Mutational analysis of a minibinder against a YdeI/OmpD-associated family protein

The target is a YdeI/OmpD-associated family protein from Flavobacteriaceae.

Target sequence: MPEELNRILNSNKELNTSFKALIPGKRHEYCEYISEAKREATKLKRLEKITPMIIKGVGLYDKYKNC

Starting minibinder sequence: SPNYDVDDIDDMAFFAKKILKNIKKNPKNAEHQAKEFKKPVKAALKSGKKKLKQAGGDDDDIKELIKDAKKLLKDVDKVIKKAKRLAKEAAAS

In silico complex, binder last:
């Protein structure tokens, strides 16, 4: 679990609940996406991007799978 | 249909890495996925060019995203070529 993601989940109950409701594969996608960034500024920008996606209960790559 | 935006290039690049990670396990599937993925990447590139024009051609952040989109499209072409080669090698063994 990336530290930056863990901090946001601990401070936002709705986001934490939505994240834990994701299947393990979708949770791993988000963790890898945050961890891949080397700079904290990039990690924070990625966290801002994925927050509404997590709330919706979708995975990071769902929009690229079959329509 | 999903709308693909130049701002999506960051997570698109990560999806391309996932295709490449599985390329040896199922090269025919990787070839298919990469070919289908070119459409979203091309749409994102088109989105970036449109945004740059609307910004008057002077937005360094949009220029960087366009550069990343062009690189990603080249990387997807490389994944397709590698998948085709691996699929041919598997059939010959």
């Amino acid at each position: 679990m990336p530290e930056e993601l863990n901090r946001i989940l601990n401070s936002n109950k709705e986001l934490n609940t939505s994240f834990k409701a994701l299947i393990p594969g979708k949770r791993h996608e988000y963790c890898e996406y945050i961890s891949e960034a080397k700079r904290e500024a990039t990690k924070l920008k990625r966290l801002e991007k994925i927050t509404p996606m997590i709330i919706k209960g979708v995975g990071l790559y769902d929009k690229y799978k079959n329509c | 249909s999903p709308n693909y935006d130049v701002d999506d290039i960051d997570d698109m690049a990560f999806f391309a890495k996932k295709i490449l990670k599985n390329i040896k396990k199922n090269p025919k599937n990787a070839e298919h996925q990469a070919k289908e993925f070119k459409k979203p990447v091309k749409a994102a590139l088109k989105s970036g060019k449109k945004k740059l024009k609307q910004a008057g051609g002077d937005d360094d952040d949009i220029k960087e995203l366009i550069k990343d989109a062009k690189k990603l499209l080249k990387d997807v072409d490389k994944v397709i070529k590698k998948a085709k080669r691996l699929a041919k090698e598997a059939a010959a063994s």

All structures and changes in binding described here are computational predictions, not measurements.

1. The binder mutation F14N leaves predicted binding about the same. It replaces an aromatic ring in helix 1 with a small polar amide. Neither the starting design nor this variant can be placed reliably on the target, so there are no contacts to compare. The starting design remains the best design so far.

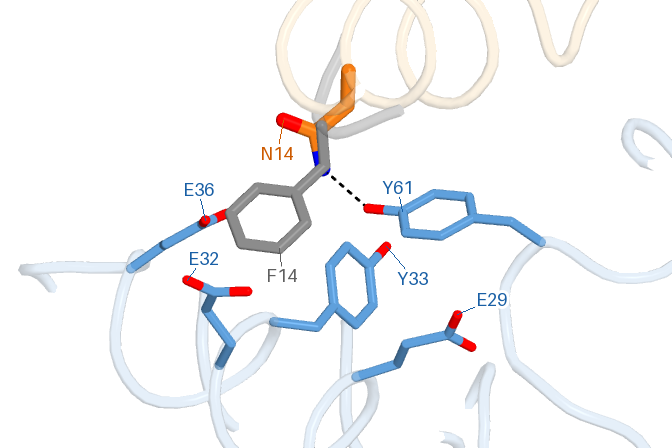
Binder mutation F14N, with the old side chain in gray, the new one in orange, and target residues E29, E32, Y33, E36 and Y61 in blue. Throughout, dashed lines are the polar contacts of just the one model drawn; the text goes by what most predictions agree on, which may be fewer bonds.

2. K18I is predicted to impair binding. A long, positively charged side chain in helix 1 gives way to a branched hydrophobic one. The binding mode is still uncertain, so the loss cannot be traced to a particular interaction.

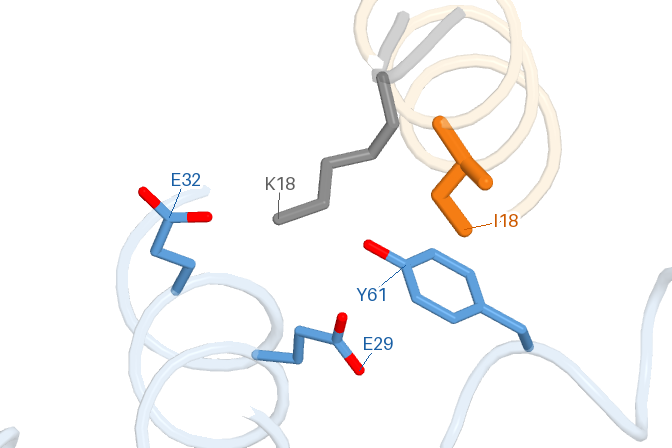
K18I, shown with target residues E29, E32 and Y61.

3. With E89K, predicted affinity is essentially unchanged, and the mutation is not kept. Reversing this charge in helix 3, near the binder's C-terminus, does not settle how the proteins meet.

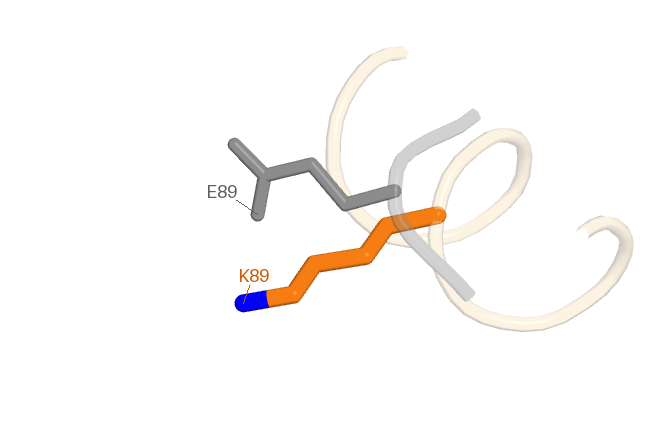
E89K, with the old binder superimposed on the new pose and no target residue near enough to draw.

4. D10N is expected to reduce affinity. Asparagine preserves the approximate shape of this helix 1 aspartate but removes its negative charge. This suggests that the charge is useful, although no dependable model of the complex identifies a partner for it.

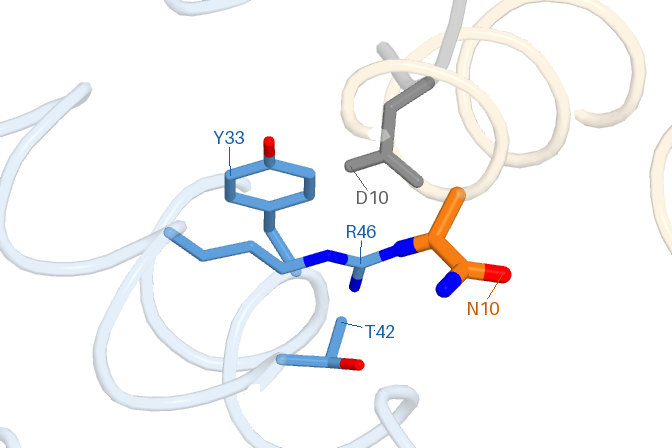
D10N beside target residues Y33, T42 and R46.

5. Predicted binding is weaker with F37M. This helix 2 position stays hydrophobic but exchanges a flat, rigid ring for a flexible chain. With the interface unresolved, the ring could matter either for target contact or for the binder's own packing.

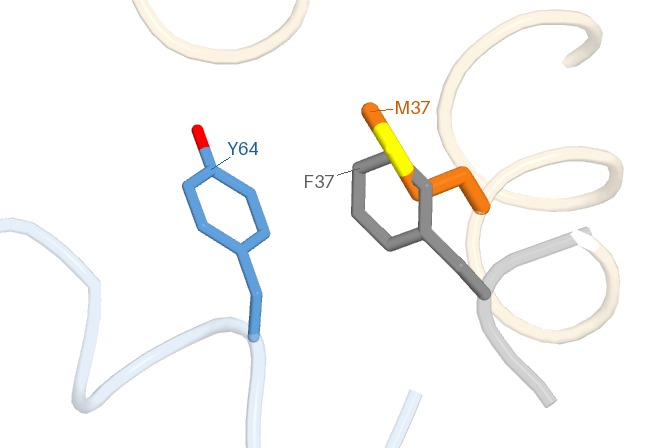
F37M and target residue Y64.

6. D11A+F15Q+K21H is predicted to impair binding. Helix 1 loses an acid, has a phenyl ring replaced by a polar amide, and trades a lysine for a shorter, mostly neutral histidine. The binder's placement remains doubtful, and the individual effects cannot be separated.

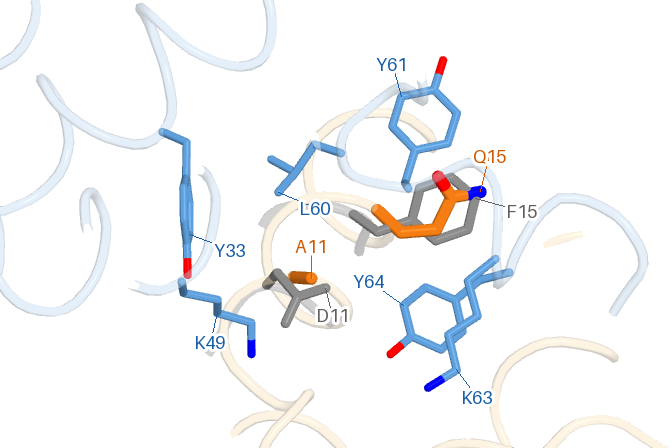
D11A and F15Q among target residues Y33, K49, L60, Y61, K63 and Y64.

7. For F15M, predicted affinity is lower. Methionine is also nonpolar, so hydrophobicity alone may be insufficient at this helix 1 position. A preference for a ring is plausible, but no reliable contacts confirm it.

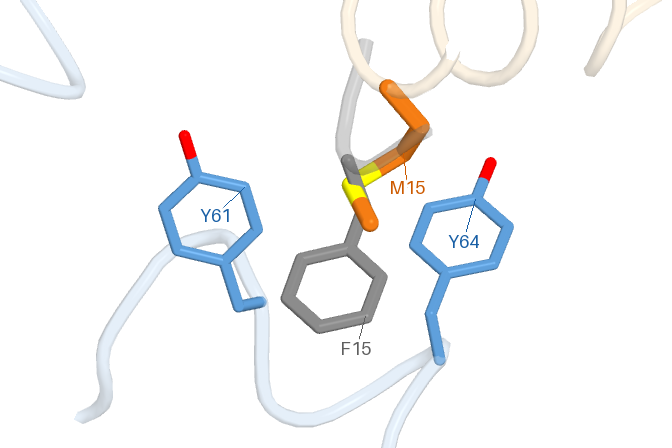
F15M next to target residues Y61 and Y64.

8. K18L gives weaker predicted binding, again without a defined interface. Leucine suits a helix better than the isoleucine of variant 2, yet both fare worse than lysine. The likelier shared cause is therefore loss of the long, charged side chain.

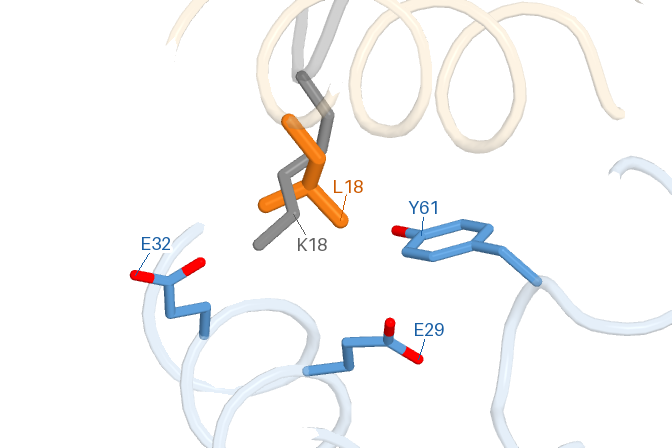
K18L, shown with target residues E29, E32 and Y61.

9. D11F+F14W+F15W is expected to reduce affinity. These mutations remove a charge and concentrate large aromatic groups on neighboring turns of helix 1. The added hydrophobic surface yields no convincing docking arrangement, and no single mutation can be blamed.

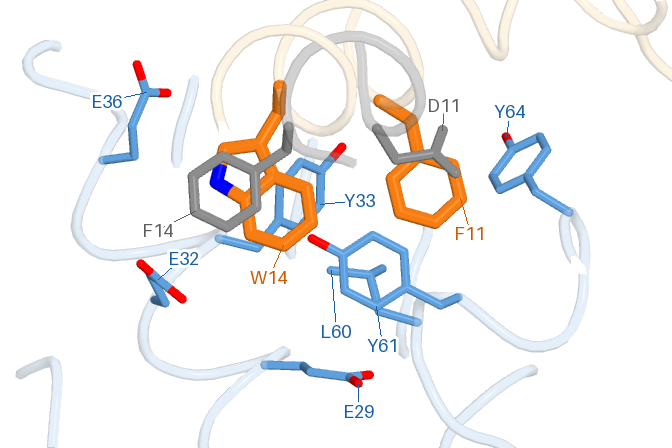
F14W and D11F with target residues including E32, Y33, L60, Y61 and Y64.

10. Predicted affinity is lower for Y4S+K18N+F37M. The variant removes rings from the N-terminal loop and helix 2, and a positive charge from helix 1. It has no trustworthy contacts to examine, but the result agrees with the earlier single mutations at binder positions 18 and 37.

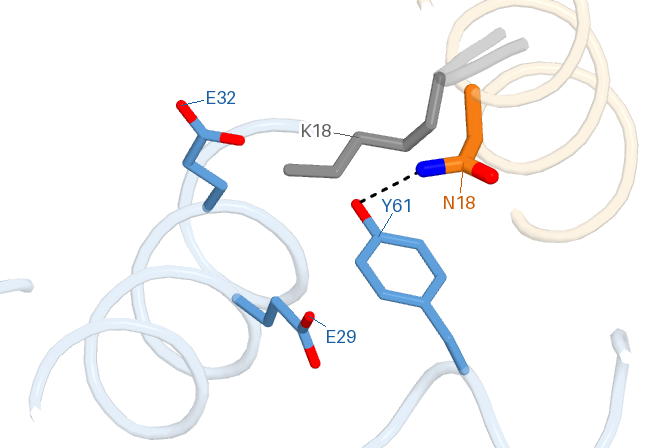
K18N near target residues E29, E32 and Y61.

11. F14Y is predicted to impair binding. Adding a hydroxyl to the ring is thus less well tolerated than replacing the ring with an amide, as in variant 1. Extra bulk may be unwelcome here, a tentative reading while the binder's orientation is unknown.

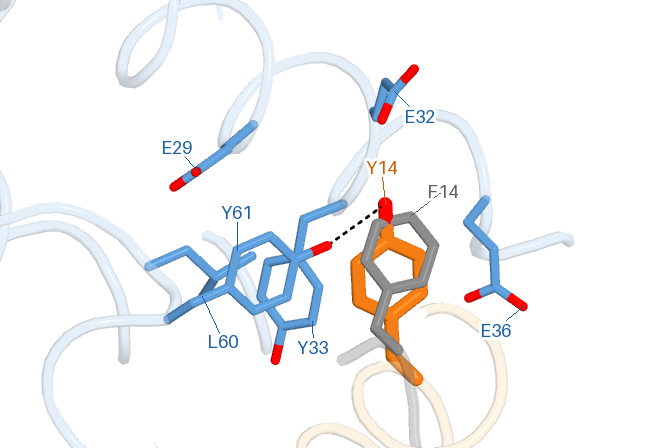
F14Y among target residues E29, E32, Y33, E36, L60 and Y61.

12. With D8R, predicted binding is weaker. A short acid in the loop before helix 1 becomes a long basic residue. This would be unfavorable near positive target groups, but the modelled complex is too uncertain to establish repulsion.

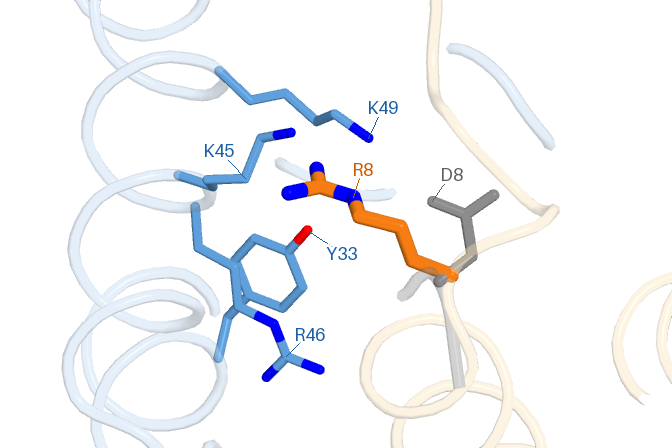
D8R, with the old binder superimposed on the new pose and target residues Y33, K45, R46 and K49 drawn.

13. D10Y+M12W+F14M is expected to reduce affinity. Helix 1 gains bulky rings at positions 10 and 12 while losing an acid and the ring at position 14. No credible interface is available to apportion the effect. The starting design is still the best design so far.

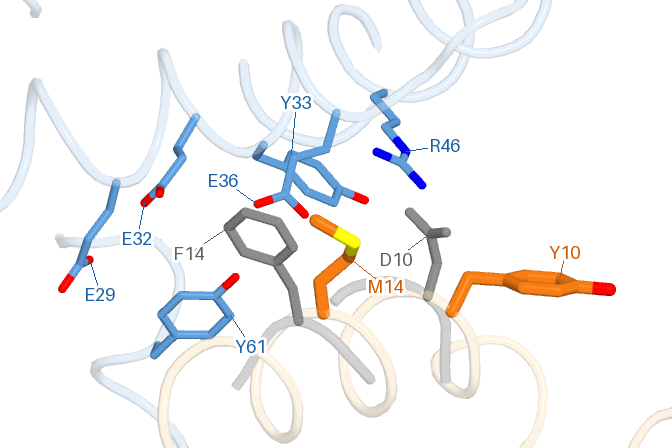
F14M and D10Y with target residues E29, E32, Y33, E36, R46 and Y61.

14. N29K is predicted to improve binding, and this variant becomes the best design so far. The binder now has a defined position on the target, but its new lysine in helix 2 makes no persistent contact across the interface. Direct contacts therefore do not explain the gain, which may arise through the binder's conformation or overall charge.

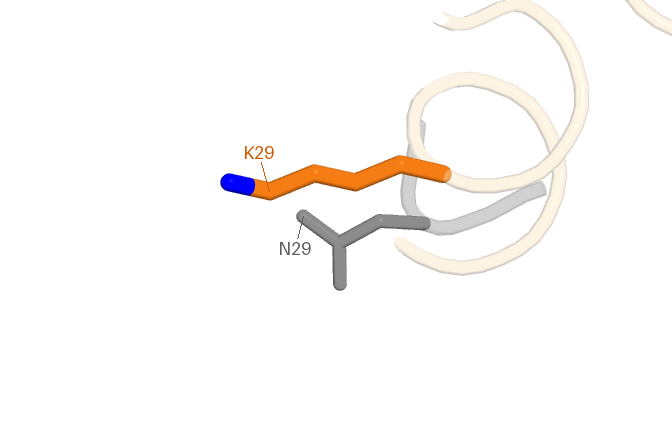
N29K, with no target residue close enough to be shown.

15. Adding E36H to the N29K design lowers predicted affinity, and the mutation is discarded. Binder E36, in helix 2, rests against the target's terminal C67, whereas histidine finds no lasting partner. Binder F15, Q33 and F37 also lose contact with that cysteine. New interactions, between binder D11 and target Y64 and between binder K18 and target E32, apparently do not compensate.

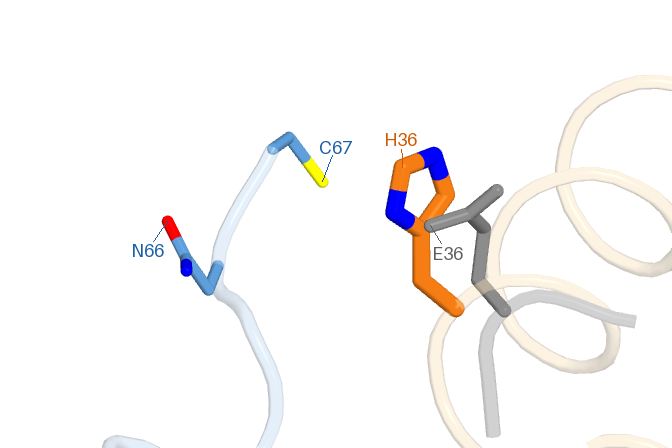
Binder mutation E36H beside target residues N66 and C67.

16. D11I+F15Y+K21R is expected to enhance affinity greatly over the N29K design, and all three helix 1 mutations are carried forward. Binder D11 lies against target Y33, forms salt bridges with target K49 and K63, and hydrogen-bonds to target Y64. Isoleucine gives up those polar bonds and nestles among target Y33, K49, M53 and L60, suggesting that this largely nonpolar patch suits an aliphatic group better than a carboxylate. Binder Y15 retains the phenylalanine's contacts with target Y61 and Y64, though not C67. Binder R21 forms a salt bridge with target E32, where lysine has no stable partner. Elsewhere, binder D8 pairs with target K49, binder N3 gains a backbone hydrogen bond to target K63, and binder Q33 and F37 leave target C67. Contact with that cysteine thus seems dispensable. The gain belongs to the combination, since no variant isolates any of its mutations.

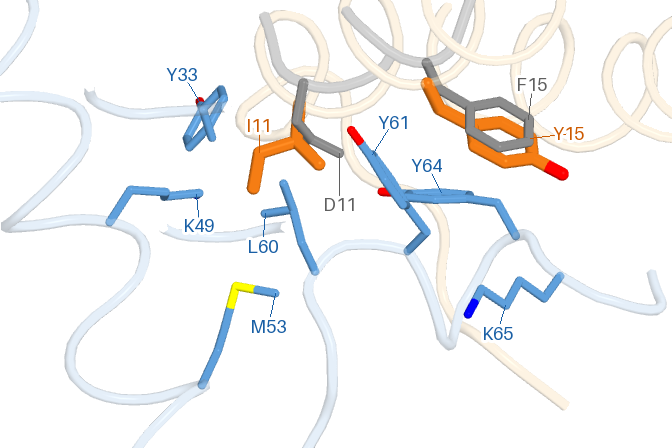
D11I and F15Y among target residues Y33, K49, M53, L60, Y61, Y64 and K65.

17. Predicted binding is much weaker for Y4F+K18M+F37R than for variant 16, which remains the best design so far. In the binder's loop, F4 still lies against target K63 and Y64 and also reaches C67, but it lacks the tyrosine's hydrogen bond to the target K63 backbone. Binder K18 rests on target Y61, whereas M18 only grazes target E32 and Y61. Binder R37 keeps the contact with target Y64 and adds a hydrogen bond to its backbone, while binder I11 and F14 gain contacts with target Y64 and L60, respectively. The lost loop hydrogen bond and looser fit at position 18 may outweigh these additions, but a cost from F37R cannot be excluded.

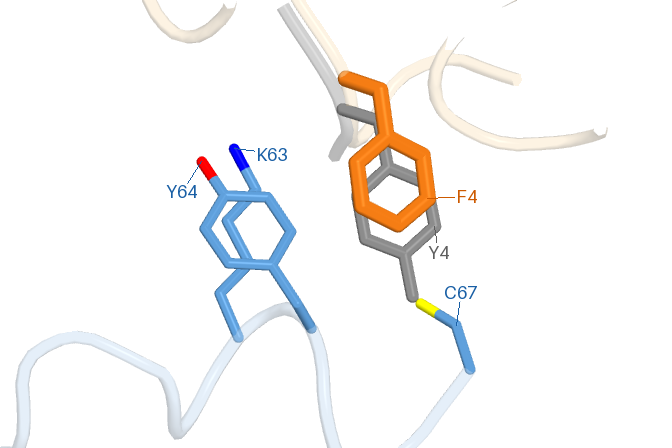
Y4F alongside target residues K63, Y64 and C67.

18. D10W is predicted to impair binding severely and is not kept. Binder D10 sits against target Y33, hydrogen-bonds to it and forms a salt bridge with target R46. Tryptophan, despite its size, only brushes target Y33, T42, K45 and R46. Binder D7 also loses its backbone hydrogen bond to target K49, and binder I11 parts from target M53. Binder P40 reaches target C67, and binder K18 gains a salt bridge with target E29 but approaches the positive target K65. Together with D10N and the variant containing D10Y, this points to a site that favors a compact, negatively charged residue.

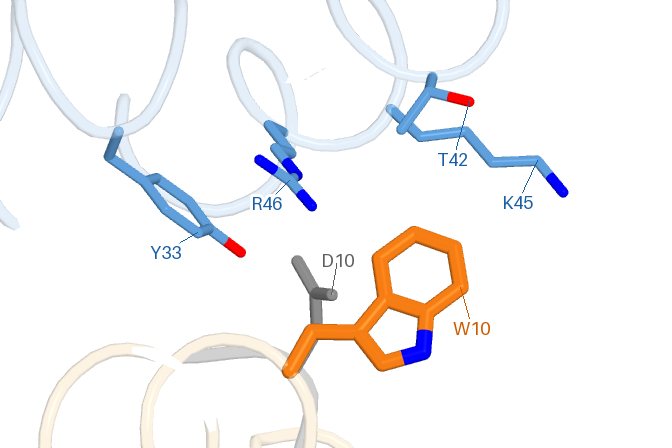
D10W with target residues Y33, T42, K45 and R46.

19. With F14M, predicted affinity is higher than for variant 16, and the mutation is retained. Methionine touches the same target residues as phenylalanine: E32, Y33, E36 and Y61. Around it, salt bridges form between binder D10 and target K49 and between binder K18 and target E29, while one between binder D8 and target K63 is lost. Binder I11 exchanges target K49 and M53 for Y61. A slimmer, flexible side chain may let helix 1 settle more favorably, consistent with the neutral F14N and unfavorable F14Y. The loss in variant 13, which also contains F14M, may reflect its other mutations or the earlier background.

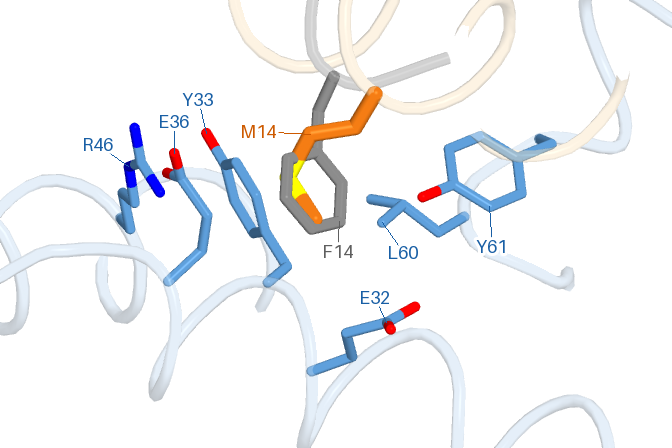
F14M among target residues E32, Y33, E36, R46, L60 and Y61.

The best design overall is variant 19, which carries D11I+F14M+F15Y+K21R+N29K. Its predicted binding is far stronger than that of the starting design, and its interface is modelled with confidence.

Final sequence: SPNYDVDDIDIMAMYAKKILRNIKKNPKKAEHQAKEFKKPVKAALKSGKKKLKQAGGDDDDIKELIKDAKKLLKDVDKVIKKAKRLAKEAAAS

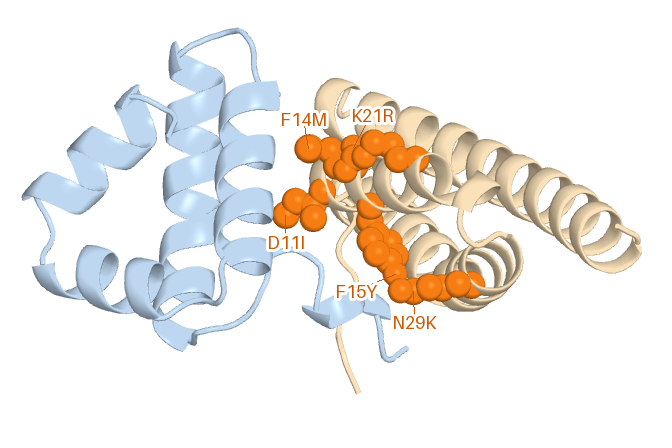
The whole final complex, with the target in pale blue, the binder in pale orange and side chains that differ from the start as orange spheres.

The predictions favor a binder whose first helix presents a moderately sized hydrophobic face to target Y33, L60, Y61 and Y64. This face has a branched aliphatic residue at position 11, methionines at 12 and 14, and an aromatic ring at 15. Complementary charges flank it: binder D8 and D10 meet target K49, with D10 also engaging target R46, while binder K18 and R21 meet target E29 and E32. Binder Y4 holds the loop against target K63 and Y64, and binder F37 adds a ring against target Y64. Lysine at binder position 29 is favored without a steady target contact.

The predictions disfavor removing the acid at binder position 10, reversing the charge at 8, placing hydrophobic residues at 18 or histidine at 36, enlarging the ring at 14, and replacing the ring at 15 or 37 with methionine. Several of these preferences come from variants with uncertain binding modes, and those for I11, Y4 and R21 rest on combined mutations. The most direct support at the interface is for aspartate at position 10 and methionine at position 14.